Side-chain recognition between a minibinder and a ubiquitin-like domain

An isoleucine on an exposed β-strand lies in the middle of this site, with a cysteine and a leucine nearby and arginines and polar loops around the rim. The target is a ubiquitin-like domain-containing protein, and its partner is an 88-residue minibinder. All structures and binding effects described here come from computation, not from measurement.

Target sequence: MGRTYQVSVIGMQGEKKTIDVANSEEEFNNMTVEKFKKKLAEKLPQEASDLSALRLLYTSKQLNDTDKFSDHGIKDKAIICIIIRLPGGR

Starting binder sequence: SDEEDEEEFEAALAALETIAGMVKNDGEMDVETLVANAKRFARIALERGTRKNRKEFKAKLEKLKDTGVEEFVELVEELLELIEENAQ

In silico complex, binder last:
């Protein structure tokens, strides 16, 4: 495949960051939230290095770690919002 | 672009709605964290919002205020003031 499937995340700094997810539609649709969080930790280590402190939001829902992108209808170039626990929080 | 702004506005608004639900359900996240994240998404919605979608934005802000959390009431009141300022 000569095509990259991407999503954008909006982090704590308010900046939209584009993340490469997969090189095929099949891989994209089967991407789990857990695996995607690991990609975020690589790309945004200041914000996403503690996976237990990270919550992903899409279309008014929290995403569960075991969910696949296709379970929520997440498409190429979708925007995913992240919530990051503040230092010293629970 | 106008399309990108609208997408970011809708995403921010959806995040605010989710955060309001998280506060109400006494989730795993502390209120201070949820307030900080809500302020950030609300700022995005303010910056990306237009006259066309202002009514929707205000309606979602009322939902956030209905959580009863004092910090969210204060945030919503501040945002409503800023929305009026940006209308000029």
């Amino acid at each position: 495949m000569g095509r990259t499937y991407q999503v954008s995340v909006i982090g704590m700094q308010g900046e939209k960051k584009t993340i490469d997810v997969a090189n095929s539609e099949e891989e994209f649709n089967n991407m789990t939230v857990e695996k995607f969080k690991k990609k975020l930790a690589e790309k945004l280590p200041q914000e996403a290095s503690d996976l237990s402190a990270l919550r992903l939001l899409y279309t008014s829902k929290q995403l569960n770690d075991t969910d696949k992108f296709s379970d929520h209808g997440i498409k190429d170039k979708a925007i995913i919002c992240i919530i990051i626990r503040l230092p010293g929080g629970r | 672009s106008d399309e990108e702004d609208e997408e970011e506005f809708e995403a921010a608004l959806a995040a605010l709605e989710t955060i309001a639900g998280m506060v109400k359900n006494d989730g795993e996240m502390d209120v201070e964290t949820l307030v900080a994240n809500a302020k950030r998404f609300a700022r995005i919605a303010l910056e990306r919002g237009t006259r066309k979608n202002r009514k929707e934005f205000k309606a979602k802000l009322e939902k956030l205020k209905d959580t009863g959390v004092e910090e969210f009431v204060e945030l919503v009141e501040e945002l409503l003031e800023l929305i009026e300022e940006n209308a000029q």

At the start, helix 1 of the binder runs from target K16 across I79, C81 and I83 and alongside the loop around S60. The binder's following loop meets target R55 and R85, and helix 2 returns past target L86, I84, M12 and G14. Each round makes one or two substitutions in the best design so far, called the reference, and is judged against it.

Round 1. The predicted effect of M29F is favorable for binding. In the binder's loop, methionine lies against target R55, I83 and R85, and phenylalanine keeps these partners while also reaching A53. A broad, rigid ring probably suits a surface made of small hydrophobic groups and arginine stems. Nearby, binder E28 gains a backbone hydrogen bond with target R85, although binder R40 loses contact with target M12 and I82. M29F is carried forward.

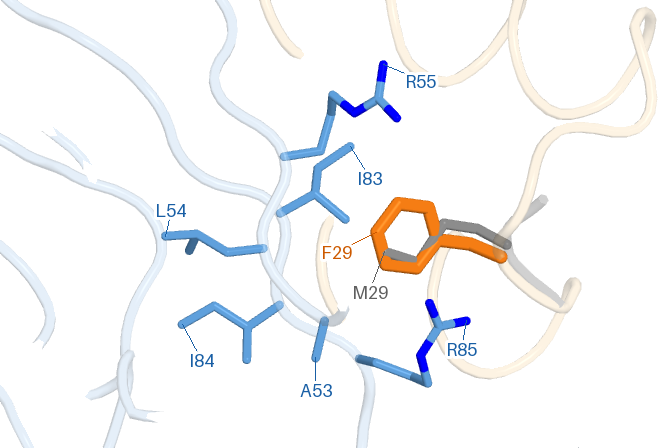
M29F beside target A53, R55, I83 and R85, with the old side chain in gray, the new one in orange and target residues in blue. Here and below, any dashes link polar atoms that lie close in one sampled model; a bond that most other predictions lack is treated as absent in the text.

Round 2. For the variant with T18G and E32R, predicted binding to the target improves. Threonine in helix 1 rests on target L57 and S60 and hydrogen-bonds to the S60 backbone, whereas glycine only grazes S60. In helix 2, arginine settles against target L86, which glutamate scarcely reached. The gain could come from relieved crowding at position 18, from the new arginine contact, or from both. The pair enters the reference.

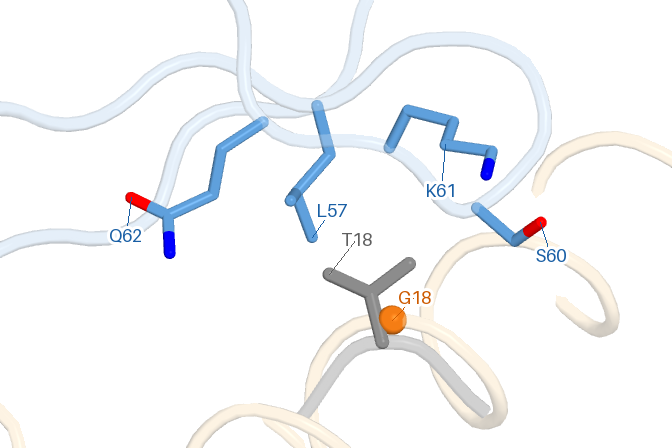
T18G with target L57, S60, K61 and Q62.

Round 3. A15M with F29L is a predicted impairment. Alanine in helix 1 touches only target C81, while methionine spreads to L57, I82 and I83 as well. In the loop, leucine keeps target R55 and R85 but gives up the ring's contacts with A53, I83 and I84. Crowding beneath the helix and poorer coverage by the loop are both plausible causes, and this round cannot separate them. Neither substitution is kept.

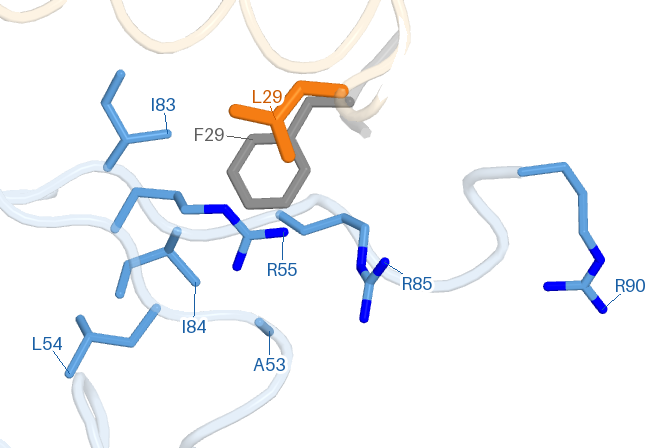
F29L with target A53, R55, I83, I84 and R85.

Round 4. Owing to R40Y, the modelled complex weakens greatly. Arginine in helix 2 lies on target M12 and hydrogen-bonds to the backbone of G11 and G14. Tyrosine leaves these partners for target I10 and K16, and binder E8 loses its salt bridge and packing with K16. The ring seems to intrude on a neighboring interaction while abandoning the target loop. The reference is unchanged.

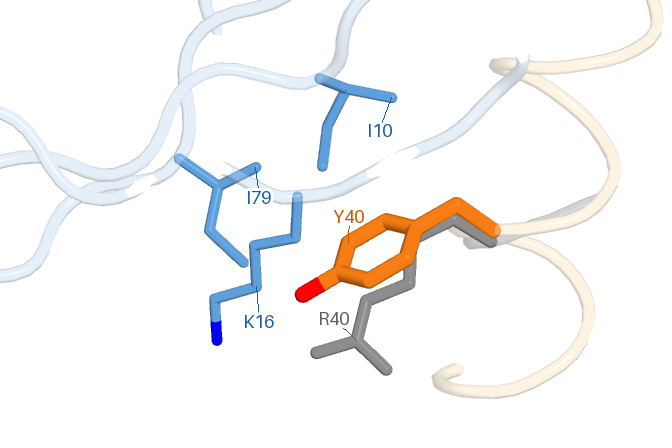
R40Y with target I10, K16 and I79, the old binder superimposed on the new pose.

Round 5. With D30V and N37A, expected affinity is lower than that of the reference. The backbone of binder D30, in the loop, hydrogen-bonds to that of target R90, but valine makes no lasting contact. In helix 2, alanine keeps target I83 and adds M12, yet lacks the amide with which asparagine binds the backbone of I84. Either lost hydrogen bond could contribute. The pair is set aside.

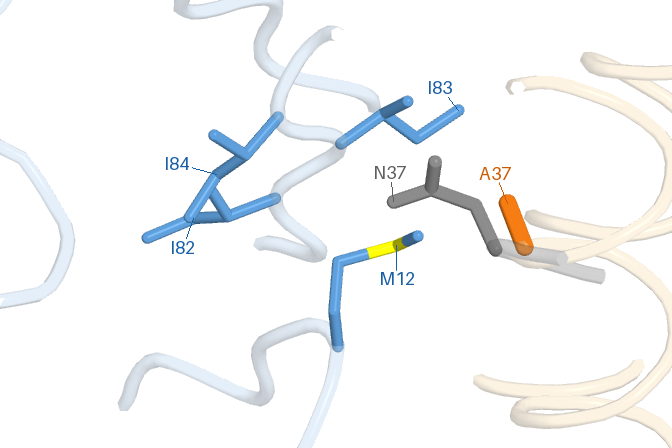
N37A with target M12, I82, I83 and I84.

Round 6. With D30Y, predicted binding deteriorates sharply relative to the reference. Tyrosine leans on target R90, but the main-chain hydrogen bond to that residue disappears. Aspartate may favor a loop shape that presents the backbone well, and its negative charge may suit this arginine-rich edge of the target. Aromatic packing is apparently no substitute, and D30 stays.

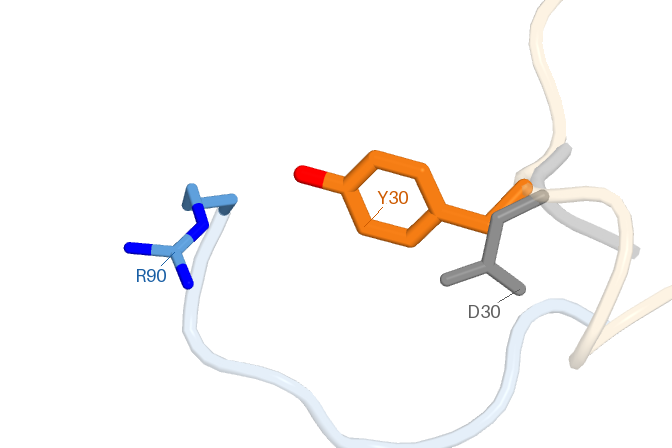
D30Y with target R90.

Round 7. The computed effect of G18H with N37Y is unfavorable for binding. Where glycine skims target S60, histidine contacts L57, S60, K61 and Q62 and hydrogen-bonds to the S60 backbone. Y37 retains the contact with target I83 and a hydrogen bond to the I84 backbone, and adds M12. Although binder A36 slips off target L86, these mostly richer contacts do not explain the decline. One or both rings may be too bulky, and neither is retained.

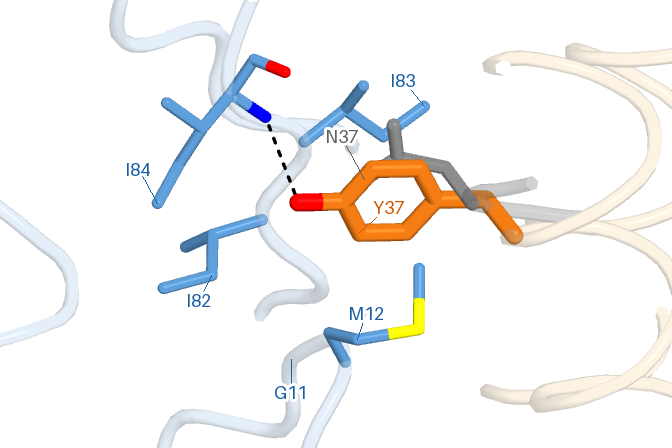
N37Y with target G11, M12, I82, I83 and I84.

Round 8. For the variant with A11Q and D30V, predicted binding deteriorates severely. Glutamine in helix 1 sits on target I79 as alanine does, and this time V30 both touches target R90 and preserves the backbone hydrogen bond. The contacts offer no clear cause. A polar amide may be costly against isoleucine, or binder D30 may supply something beyond its backbone bond, such as charge. The reference stands.

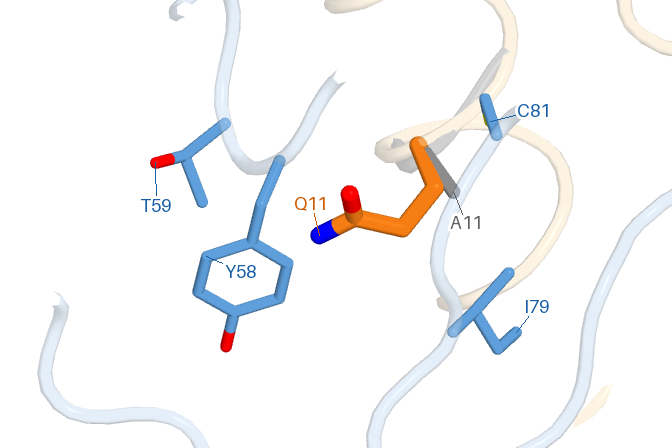
A11Q with target Y58, T59, I79 and C81.

Round 9. R40V is a predicted improvement. Valine keeps the contact with target M12 while giving up arginine's hydrogen bonds to the backbone of G11 and G14. Those bonds may scarcely repay the cost of ordering and partly desolvating a long, charged side chain. Unlike the tyrosine of round 4, the compact valine stays on the methionine and leaves the salt bridge between binder E8 and target K16 intact. R40V joins the reference.

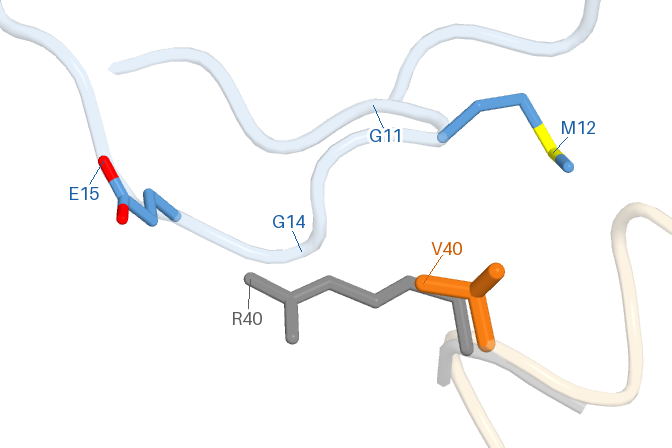
R40V with target G11, M12, G14 and E15.

Round 10. After I44V, the modelled complex stays about as strong as before. Both side chains rest on target G14 from helix 2, so the extra carbon of isoleucine appears to add little. The reference keeps I44.

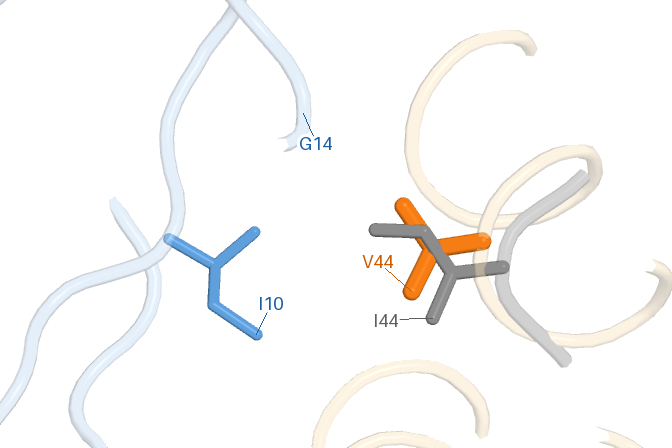
I44V with target I10 and G14.

Round 11. The expected affinity of the A15L variant is far lower than that of the reference. Leucine extends beyond alanine's partner, target C81, to L57 and I83. Meanwhile, binder E17 loses its hydrogen bond to target S60, and binder D30 loses both its bond and its packing with target R90. The helix probably lies too close to the sheet here to take a larger group without shifting, a reading that also fits A15M in round 3. Alanine is retained.

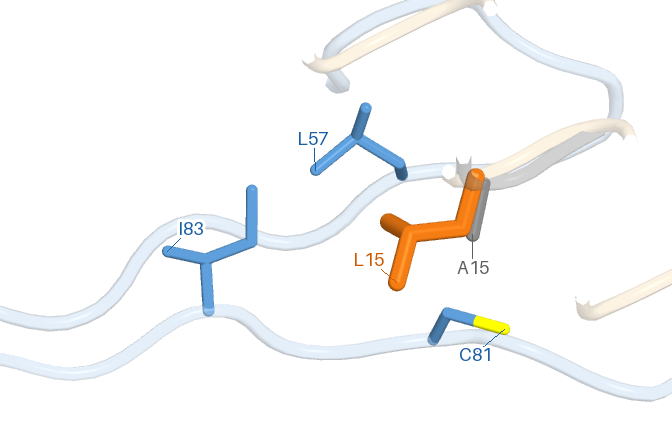
A15L with target L57, C81 and I83.

Round 12. With G18F, computed binding deteriorates relative to the reference. Glycine makes only glancing contact with target L57 and S60, while phenylalanine presses on L57, K61 and Q62. The hydrogen bonds from binder E17 to target S60 and from binder D30 to target R90 again disappear, suggesting that local bulk alters how the whole binder sits. The substitution is dropped.

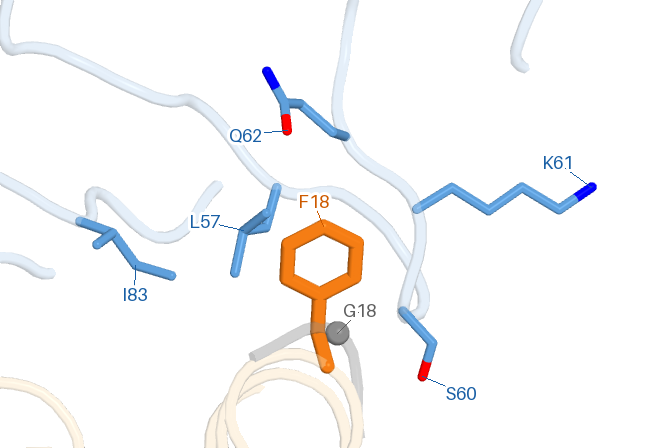
G18F with target L57, S60, K61, Q62 and I83.

Round 13. The predicted effect of E17K is roughly neutral for binding. Glutamate in helix 1 hydrogen-bonds to target S60, whereas lysine simply lies against it, and binder D30 loses its packing with target R90. Tolerance of a charge reversal suggests a permissive position. It also implies that losing the S60 bond is unlikely to explain rounds 11 and 12 by itself. E17 remains.

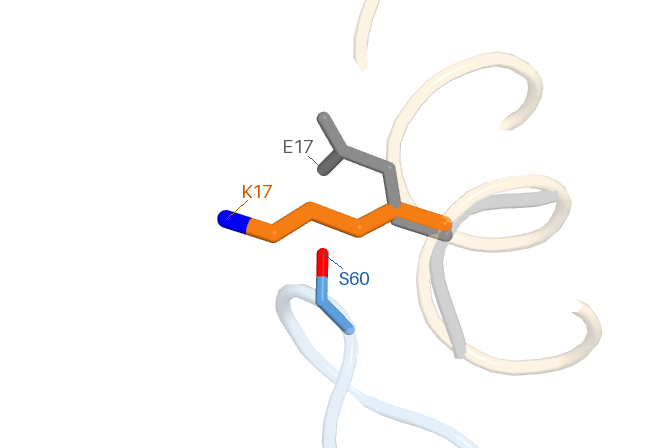
E17K with target S60.

Round 14. For the variant with A14Q and N37L, predicted binding falls steeply. Glutamine in helix 1 keeps alanine's contact with target T59. Leucine, like asparagine, touches target M12 and I83, but its side chain cannot hydrogen-bond to the I84 backbone. Binder F29 also loses target I83 and I84, and binder D30 loses its bond to target R90. Asparagine may help hold the neighboring loop in place, although A14Q could share the blame. Both substitutions are discarded.

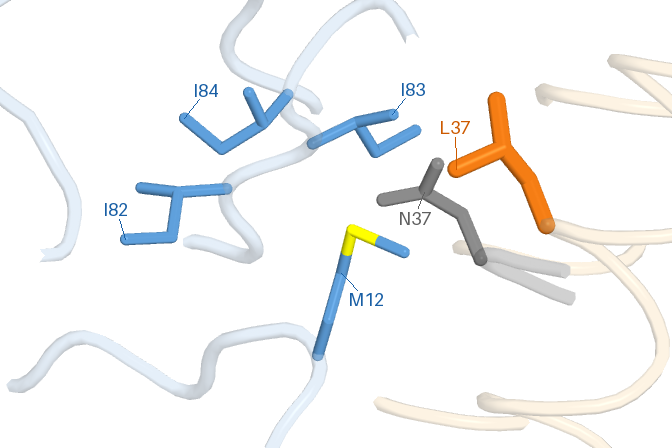
N37L with target M12, I82, I83 and I84.

Round 15. G18L is a computed impairment. Leucine makes firm contact with target L57, S60 and K61, where glycine hardly meets the surface. As with phenylalanine, the binder's hydrogen bonds to target S60 and R90 are lost, and here binder F29 also parts from target I84. Aliphatic and aromatic groups fare alike, so size is the likely difficulty. G18 stays.

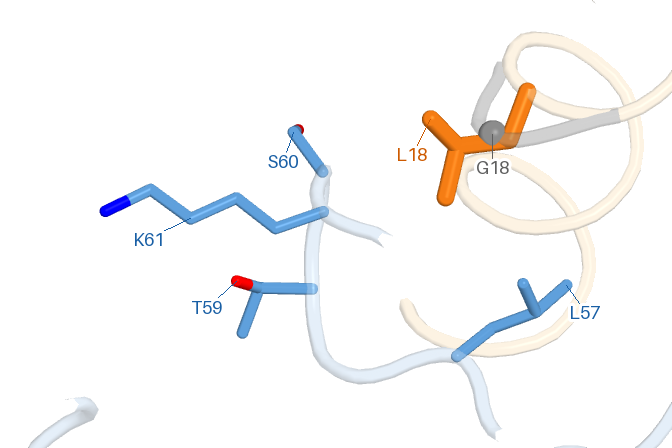
G18L with target L57, T59, S60 and K61.

Round 16. After E7A, the complex is predicted to hold about as well as before. Glutamate and alanine, early in helix 1, both merely brush target I79, so there is probably little to gain or lose by the exchange. The reference is unchanged.

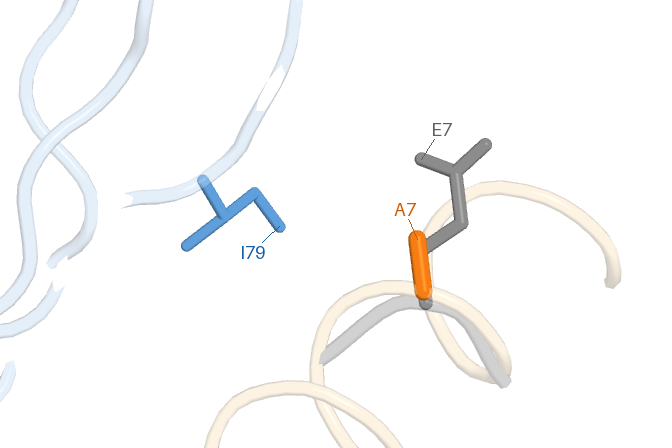
E7A with target I79.

The best design overall is the reference from round 9, which carries T18G, M29F, E32R and R40V. It is predicted to bind far better than the starting design, and its interface is modelled with confidence.

Final binder sequence: SDEEDEEEFEAALAALEGIAGMVKNDGEFDVRTLVANAKVFARIALERGTRKNRKEFKAKLEKLKDTGVEEFVELVEELLELIEENAQ

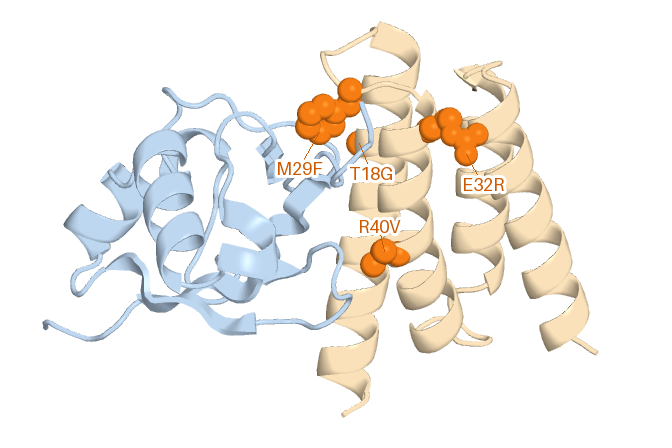
The whole final complex, with the target in pale blue, the binder in pale orange and side chains that differ from the start as orange spheres.

Against this target, the predictions favor a first helix that lies close to the surface on small residues: alanine at binder position 15 over target C81, and glycine at 18 beside target L57 and S60. Larger groups at these positions add contacts yet lower predicted affinity. Binder A11 and A14, on target I79 and T59, are also reasonable to keep small, although glutamine is tested there only in pairs. Binder I19, M22 and F41 cover target I83, while binder E4 and E8 pair with target K16 and binder E28 with target R55, but none of these is tested by substitution.

In the binder's loop, the predictions favor an aromatic ring at 29, spanning target A53, R55 and I83 to R85, and aspartate at 30 beside target R90. In helix 2, they favor a compact hydrophobic residue at 40 against target M12, and asparagine at 37 bonded to the backbone of target I84, though every replacement of that asparagine comes with a second substitution. The role of binder R32 is unresolved, since it arrives with G18 and is not among the final contacts. Binder positions 7, 17 and 44 tolerate the substitutions tried. The changes to avoid, on these predictions, are added bulk at 15 or 18, tyrosine at 40, and the exchange of D30 or N37 for hydrophobic packing.